# Side-chain swaps in a nanobody against a DUF952 protein

The target is a DUF952 domain-containing protein from Nitriliruptor.

Target sequence: MLVEQPVTPILHIAVATEWEAAGSSYAPPAFTEDGFVHCSAPHQIATVADARFAGREDLVVLTIDSTRLTAPVVWEDLADEGQQFPHVYGPIDRTAVLEARPYRPGPDGRFPRPL

Starting nanobody (VHH) sequence: QVQLVESGGGLVQVGGSLRLSCVVSGSIDIIYRMGWYRQAPGKRREMVADIAISGSTNYAGSVKGRFTISRDNAKKTSYLQMNNVKPEDTGVYYCRLPGPETYWGQGTQVTVSS

Predicted complex (target, then binder):
Amino acid sequence: MLVEQPVTPILHIAVATEWEAAGSSYAPPAFTEDGFVHCSAPHQIATVADARFAGREDLVVLTIDSTRLTAPVVWEDLADEGQQFPHVYGPIDRTAVLEARPYRPGPDGRFPRPL
Amino acid sequence: QVQLVESGGGLVQVGGSLRLSCVVSGSIDIIYRMGWYRQAPGKRREMVADIAISGSTNYAGSVKGRFTISRDNAKKTSYLQMNNVKPEDTGVYYCRLPGPETYWGQGTQVTVSS
């Protein structure tokens, strides 16, 4: 029996209806303006959610296996904030998405870490 | 096969204004983001401003309210309007296209004199 090293996934916060409407590949509306899909490491995503999606209850978090992506993943700090985020320079193939879970604030109004 | 050419650098007095331009040429259809960075002697290259194709902007705290980035998508050009310049704005200013292949210009010197 082989034990494979776990691959740390990258995460994306999507509007549930936009994710459900996507075909074989997904890109949020911002992709056409930014040229990449905004993603997060597991330790980054709750802070991103609190900052950008406060009070939203119509979201899903996508767990993405970056090794299945055909588009390049670039870890970069475009805003020079002192930390890098994974940016996917192309649409997300559904085959790279390991799961999509509803993602909403907890009772304190803050988003929990999903991983 | 993508070239970035900065222009507009030079000597400017404290409190003065200067406008930098970056023209992108070569085989590139869509420029999603354009950035300006600077490097003072002995310091790391730091972000100054960037602008998305949508017009959305981001600024370093040290230049916010004094510098304005803009772009002309038809000319594949970004501009950095530098107002109320300070001695700490002295450095080489670089244009950047981020992405899987990152492109940099060769830089243009800005020197703020008292």

All structures and binding effects described here come from computation rather than experiment.

## Across the three binding loops

The first mutant, S54E/P98E (numbered sequentially along the chain), is predicted to impair binding relative to the starting nanobody, which serves as the working design. It adds negative charge to both CDR2 and CDR3. Neither nanobody can be placed reliably on the target, so no contact explains the decline.

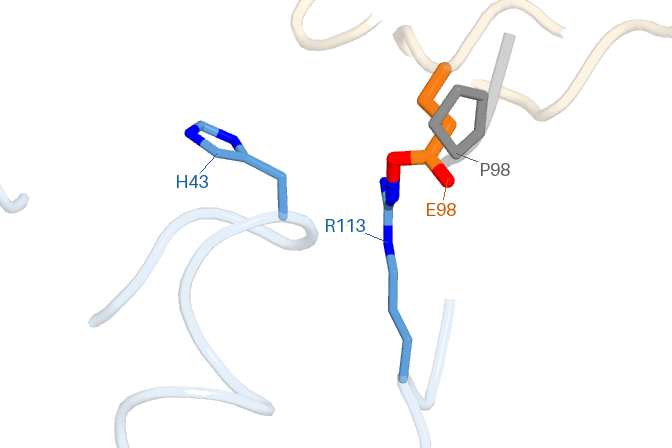
P98E near target H43 and R113, with the old binder laid onto the new pose; the old side chain is gray, the new one orange and target residues blue. Only one of the repeated predictions is pictured each time, with dashes for its possible hydrogen bonds; the discussion ignores those that don't recur across predictions.

With Y32V/R33Y, computed binding goes down. In CDR1, a small branched side chain replaces an aromatic ring, and a ring replaces the neighbouring positive charge. The binding mode remains uncertain, and the effects of the two swaps cannot be separated.

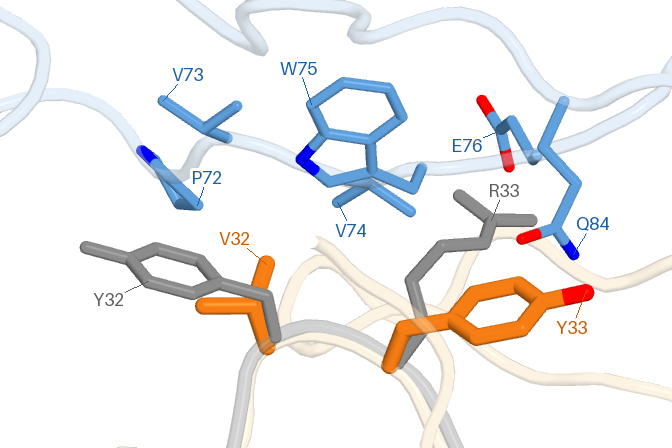
Y32V/R33Y near target P72 to E76 and Q84, with the old binder laid onto the new pose.

P100A is predicted to impair binding. Proline restricts the backbone, so alanine may loosen CDR3, although there is no dependable model of the complex to support this inference.

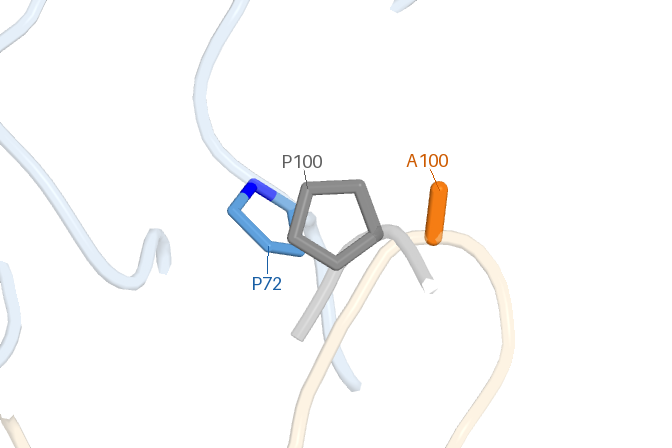
P100A near target P72, with the old binder superimposed on the new pose.

Y32Q lowers computed binding. Glutamine can still form hydrogen bonds but lacks the broad, flat face of tyrosine. The contacts are unresolved, yet this single swap suggests that the ring is useful in CDR1.

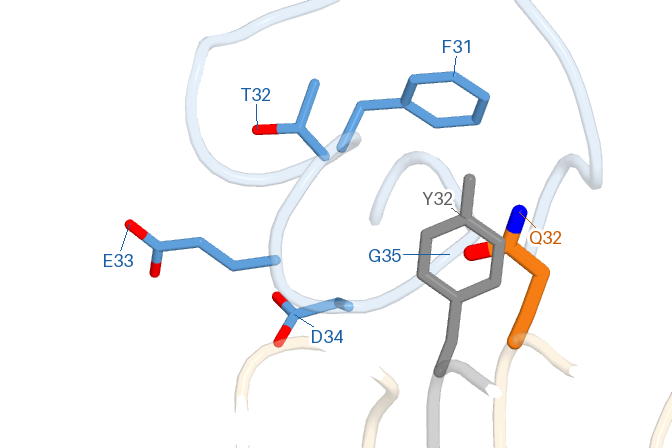
Y32Q beside target F31 to G35.

Computed binding goes down with P98R. A compact, rigid CDR3 residue becomes long, flexible and positively charged, and without a settled pose it is unclear which property matters.

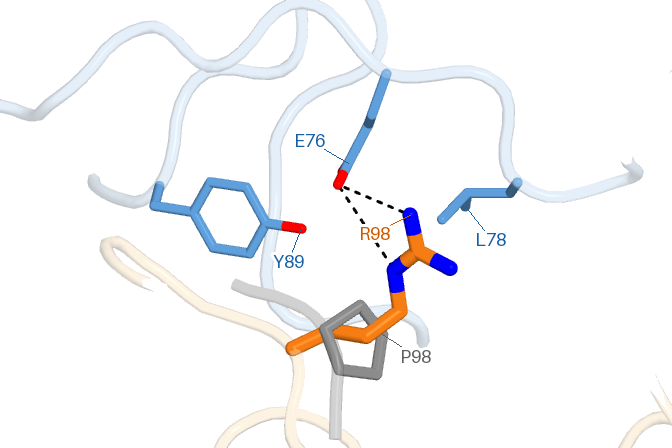
P98R with target E76, L78 and Y89.

R33Q is predicted to impair binding. This CDR1 position stays polar but loses its charge, as it also does with tyrosine. Both results fit a role for arginine's charge or reach, though neither identifies a partner on the target.

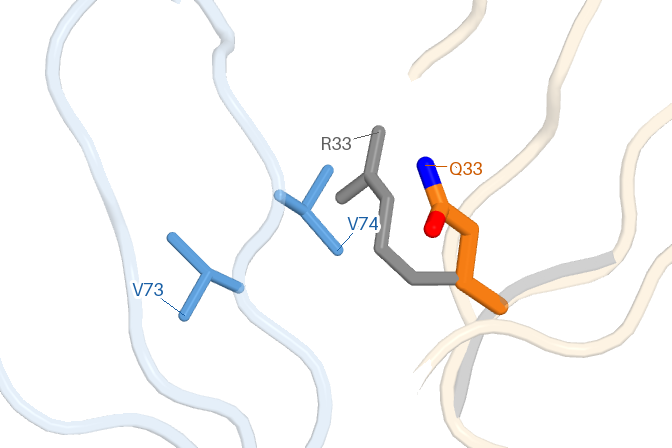
R33Q near target V73 and V74, with the old binder laid onto the new pose.

For P100D, computed binding goes down, and the placement is still uncertain. Since neutral alanine and acidic aspartate both fall short at this CDR3 position, loss of proline is a simpler explanation than the added charge.

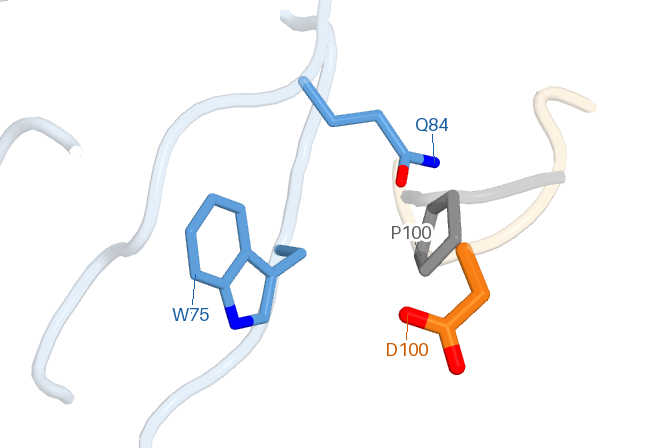
P100D near target W75 and Q84, with the old binder superimposed on the new pose.

The mutant Y32R/R96S is predicted to impair binding. It effectively moves a positive charge from CDR3 to CDR1. Losing the binder's Y32 ring may contribute, as in the other swaps there, but there are no trustworthy contacts to compare.

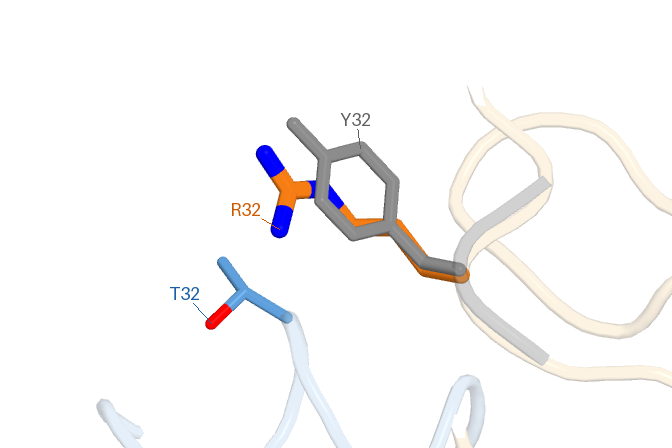
Y32R near target T32, with the old binder laid onto the new pose.

S54Y/R96V sends computed binding down. CDR2 gains a bulky ring and CDR3 trades a charge for a small hydrophobic group, with no defined binding mode to account for the result. The starting nanobody remains the working design.

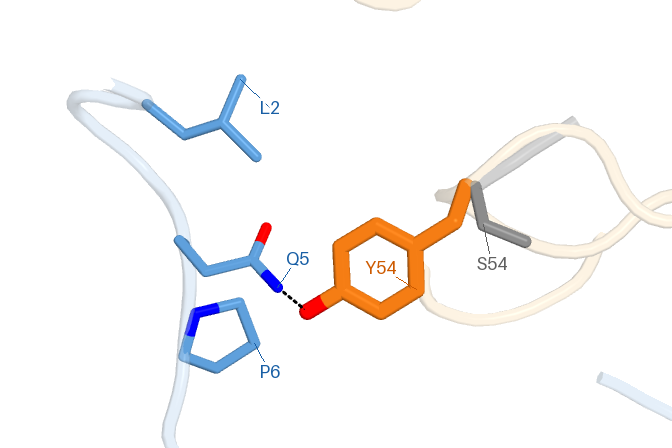
S54Y near target L2, Q5 and P6, with the old binder superimposed on the new pose.

## The CDR2 loop

I53L is predicted to improve binding and is carried into the working design. The nanobody now adopts a credible pose, in which its L53 only grazes T32 and E33 on a helical stretch of the target. So little contact hardly explains the gain. Leucine branches one carbon farther from the backbone than isoleucine does, which may let CDR2 settle more easily against the helix.

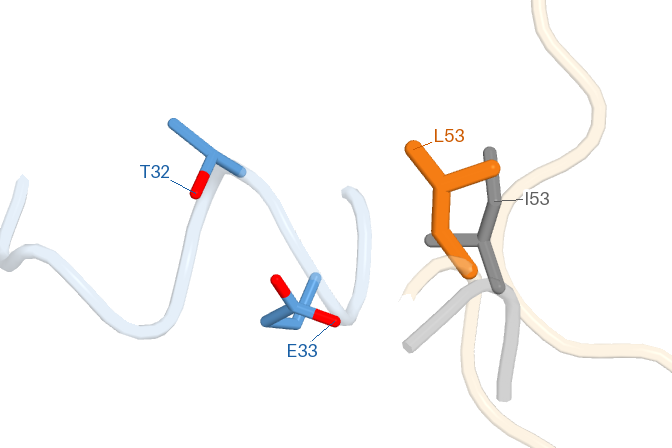
I53L beside target T32 and E33.

With S54T, computed binding goes down, so serine stays. In the working design, S54 hydrogen-bonds to target E33 through both its side chain and its backbone. Threonine keeps the side-chain bond but loses the backbone one. Its extra methyl group, close to the main chain, may disturb the way the loop meets the glutamate.

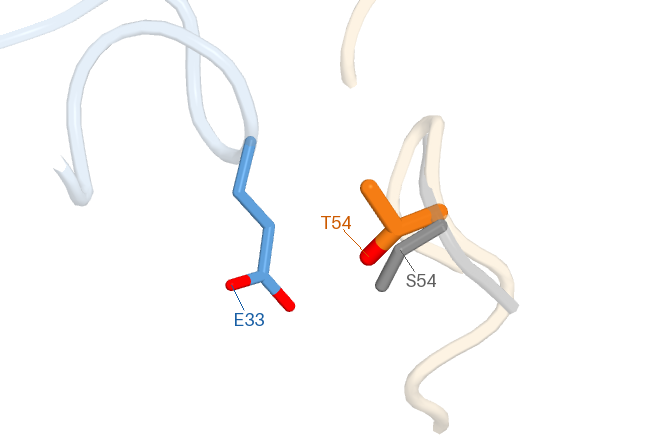
S54T beside target E33.

A52G/S54L is predicted to improve binding greatly, and both swaps join the working design. Binder position 52 makes only marginal contact with target E33, before and after. L54 gives up the serine hydroxyl's hydrogen bond, but lies against target T32 and E33 and retains the backbone bond to E33.

The backbones of binder L53 and G55 also gain hydrogen bonds to target E33, including a link between the main chains of L53 and E33, while the salt bridge from binder R96 to target E76 is lost. Backbone NH groups are good partners for a carboxylate. Glycine plausibly lets the loop close around the glutamate while leucine covers it, although neither swap is tested alone.

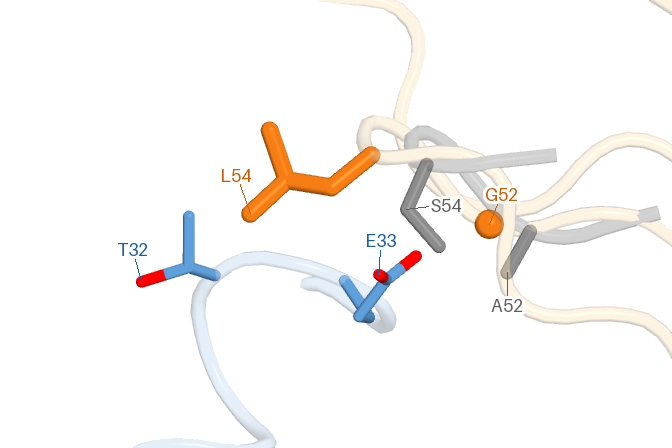
A52G/S54L with target T32 and E33.

## CDR1 and the end of CDR3

Computed binding goes up with D29P/I31V/T102Q, and all three swaps are carried forward. Binder positions 29 and 31 in CDR1 make no persistent contact with the target in either form. T102 in CDR3 makes none either, whereas Q102 hydrogen-bonds to E76 on a target strand. The longer reach of glutamine offers the most direct explanation, but an effect of the other swaps on CDR1 shape or overall charge cannot be excluded.

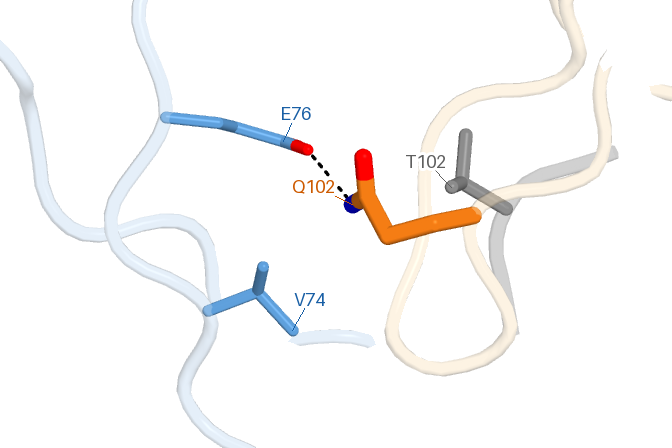
T102Q with target V74 and E76.

## CDR2 and its neighbouring loops

The reversion L53I is predicted to impair binding. Isoleucine still rests against target E33 and keeps the bond between their main chains, but its backbone no longer bonds to the glutamate side chain. Nearby, binder R33 loses its main-chain bond with target E33, and binder Y32 leaves target T32 and D34 and meets target Y89.

A new salt bridge from binder R45 to target D80 and a hydrogen bond from binder R96 to the backbone of target D77 apparently do not compensate. Leucine, now favored over isoleucine in two backgrounds, is retained.

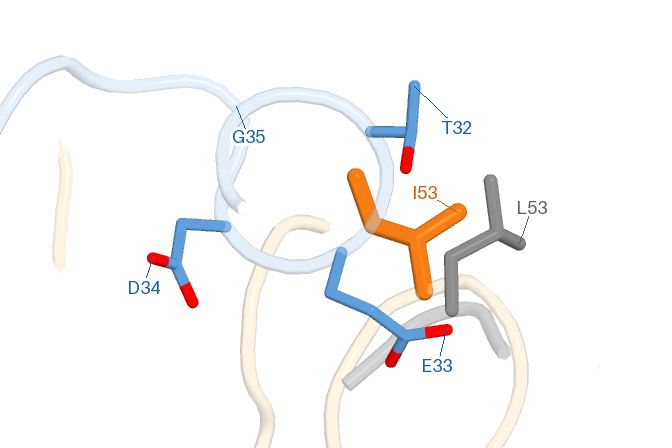
L53I beside target T32, E33, D34 and G35.

For L53N/Q102Y, computed binding goes down. Like isoleucine, N53 keeps the packing and main-chain pairing with target E33 but loses the backbone bond to its side chain. Binder Y102 finds no lasting partner, so the bond to target E76 disappears.

CDR1 rearranges as well. Binder Y32 lifts away from target T32, D34 and G35, while binder V31 meets target T32 and G35 and binder R33 meets target F36. Either swap could cause the decline, and neither is kept.

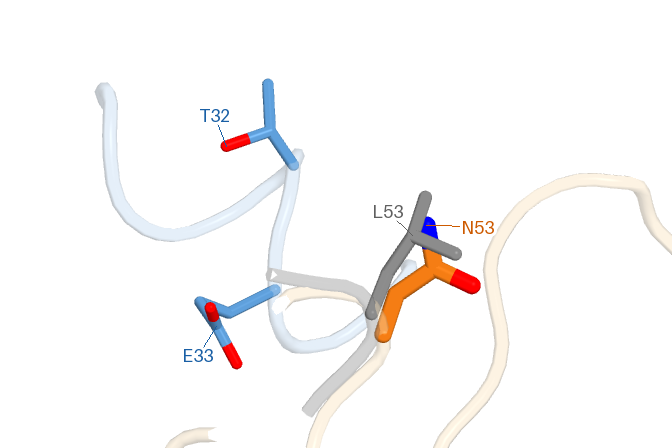
L53N beside target T32 and E33.

G52S/G55V is predicted to impair binding severely. Binder S52 adds a hydrogen bond and closer contact with target E33, but V55 loses the backbone bond that glycine makes to that residue. Binder R33 also loses its main-chain bond with target E33, and framework residue M47 loses its packing against target A79 and its backbone bond to target D80.

Glycine permits tight turns that other residues resist, so side chains here may distort CDR2 and shift the whole nanobody. The cost cannot be assigned to one swap, and the working design keeps both glycines.

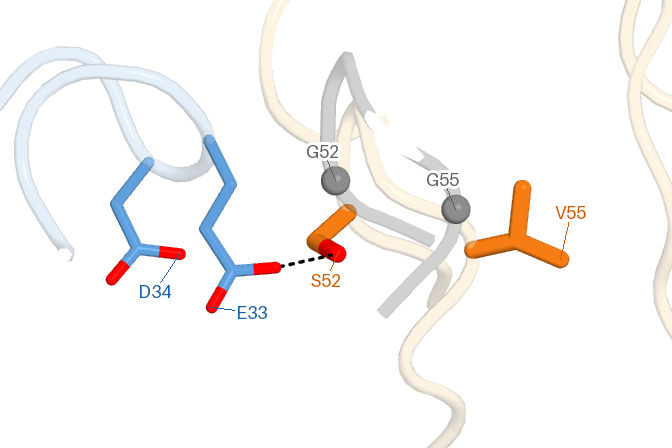
G52S/G55V with target E33 and D34.

Computed binding goes down sharply with G52S/L54F, which is set aside. In the working design, L54 covers target T32 and E33 and bonds to E33 through its backbone, whereas the mutant has no reliable placement. Both swaps add bulk and may crowd the target helix. G52S is common to this large drop and the preceding one, which makes it a suspect without isolating it.

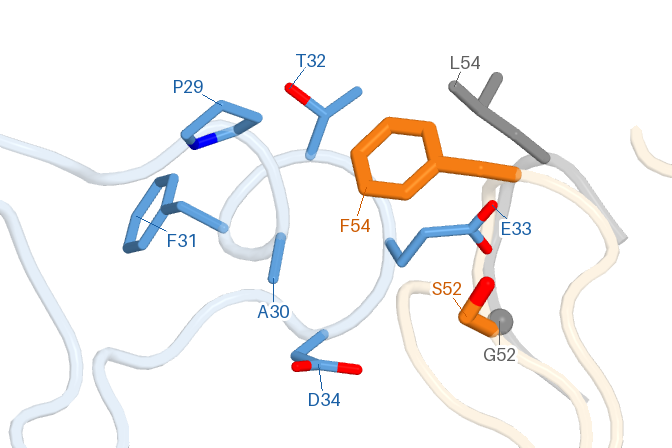
G52S/L54F near target P29 to D34, with the mutant laid onto the earlier design's pose.

Y32H/P98R is predicted to impair binding greatly and is not adopted. Before the swaps, binder Y32 lies across target T32, D34 and G35, and binder P98 sits against target L78. Afterwards, the complex is too uncertain for contacts to be assigned. Histidine offers a smaller, more polar ring, and charged arginine is probably a poor neighbour for leucine. The earlier single swaps Y32Q and P98R suggest that both positions could contribute.

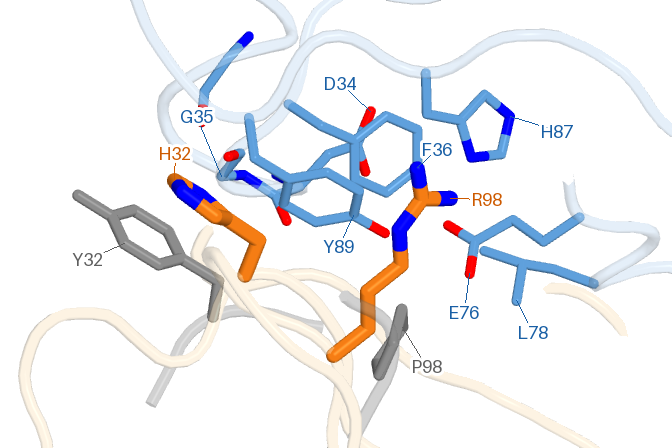
Y32H/P98R near target D34, G35, L78 and Y89, with the mutant laid onto the earlier design's pose.

## The interface as a whole

The best design is D29P/I31V/A52G/I53L/S54L/T102Q. Its computed binding is far above that of the starting nanobody, and its interface is predicted with confidence.

Final sequence: QVQLVESGGGLVQVGGSLRLSCVVSGSIPIVYRMGWYRQAPGKRREMVADIGLLGSTNYAGSVKGRFTISRDNAKKTSYLQMNNVKPEDTGVYYCRLPGPEQYWGQGTQVTVSS

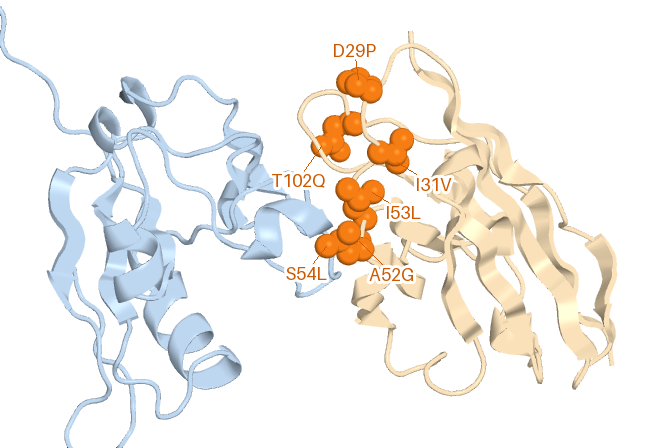
The whole final complex, with the target pale blue, the binder pale orange and side chains that differ from the start shown as orange spheres.

Above all, the predictions favor a CDR2 that holds target E33 through backbone hydrogen bonds from binder L53, L54, G55 and S56. The preferred loop has leucines at 53 and 54, flanked by glycines at 52 and 55. In CDR1, they favor tyrosine at 32 to cover target T32, D34 and G35, and arginine at 33, which forms a salt bridge with target D34 and pairs its backbone with that of target E33.

In CDR3, the predictions favor compact, nonpolar prolines, with P98 against target L78 and P100 against target P72, V74 and Y89. Between them, the backbone of binder G99 bonds to target Y89, and glutamine at 102 reaches target E76. The framework adds contacts that no swap tests directly: Y37 bonds to the backbone of target L78, and M47 lies against target A79 and D80.

The predictions argue against isoleucine at binder position 53, threonine at 54, and the tested replacements of Y32, R33, P98 and P100. On the less direct evidence of paired swaps, they also discourage side chains at 52 and 55 and aromatic rings at 54 and 102. New side-chain contacts are not expected to help binding when they come at the cost of the backbone's hold on target E33.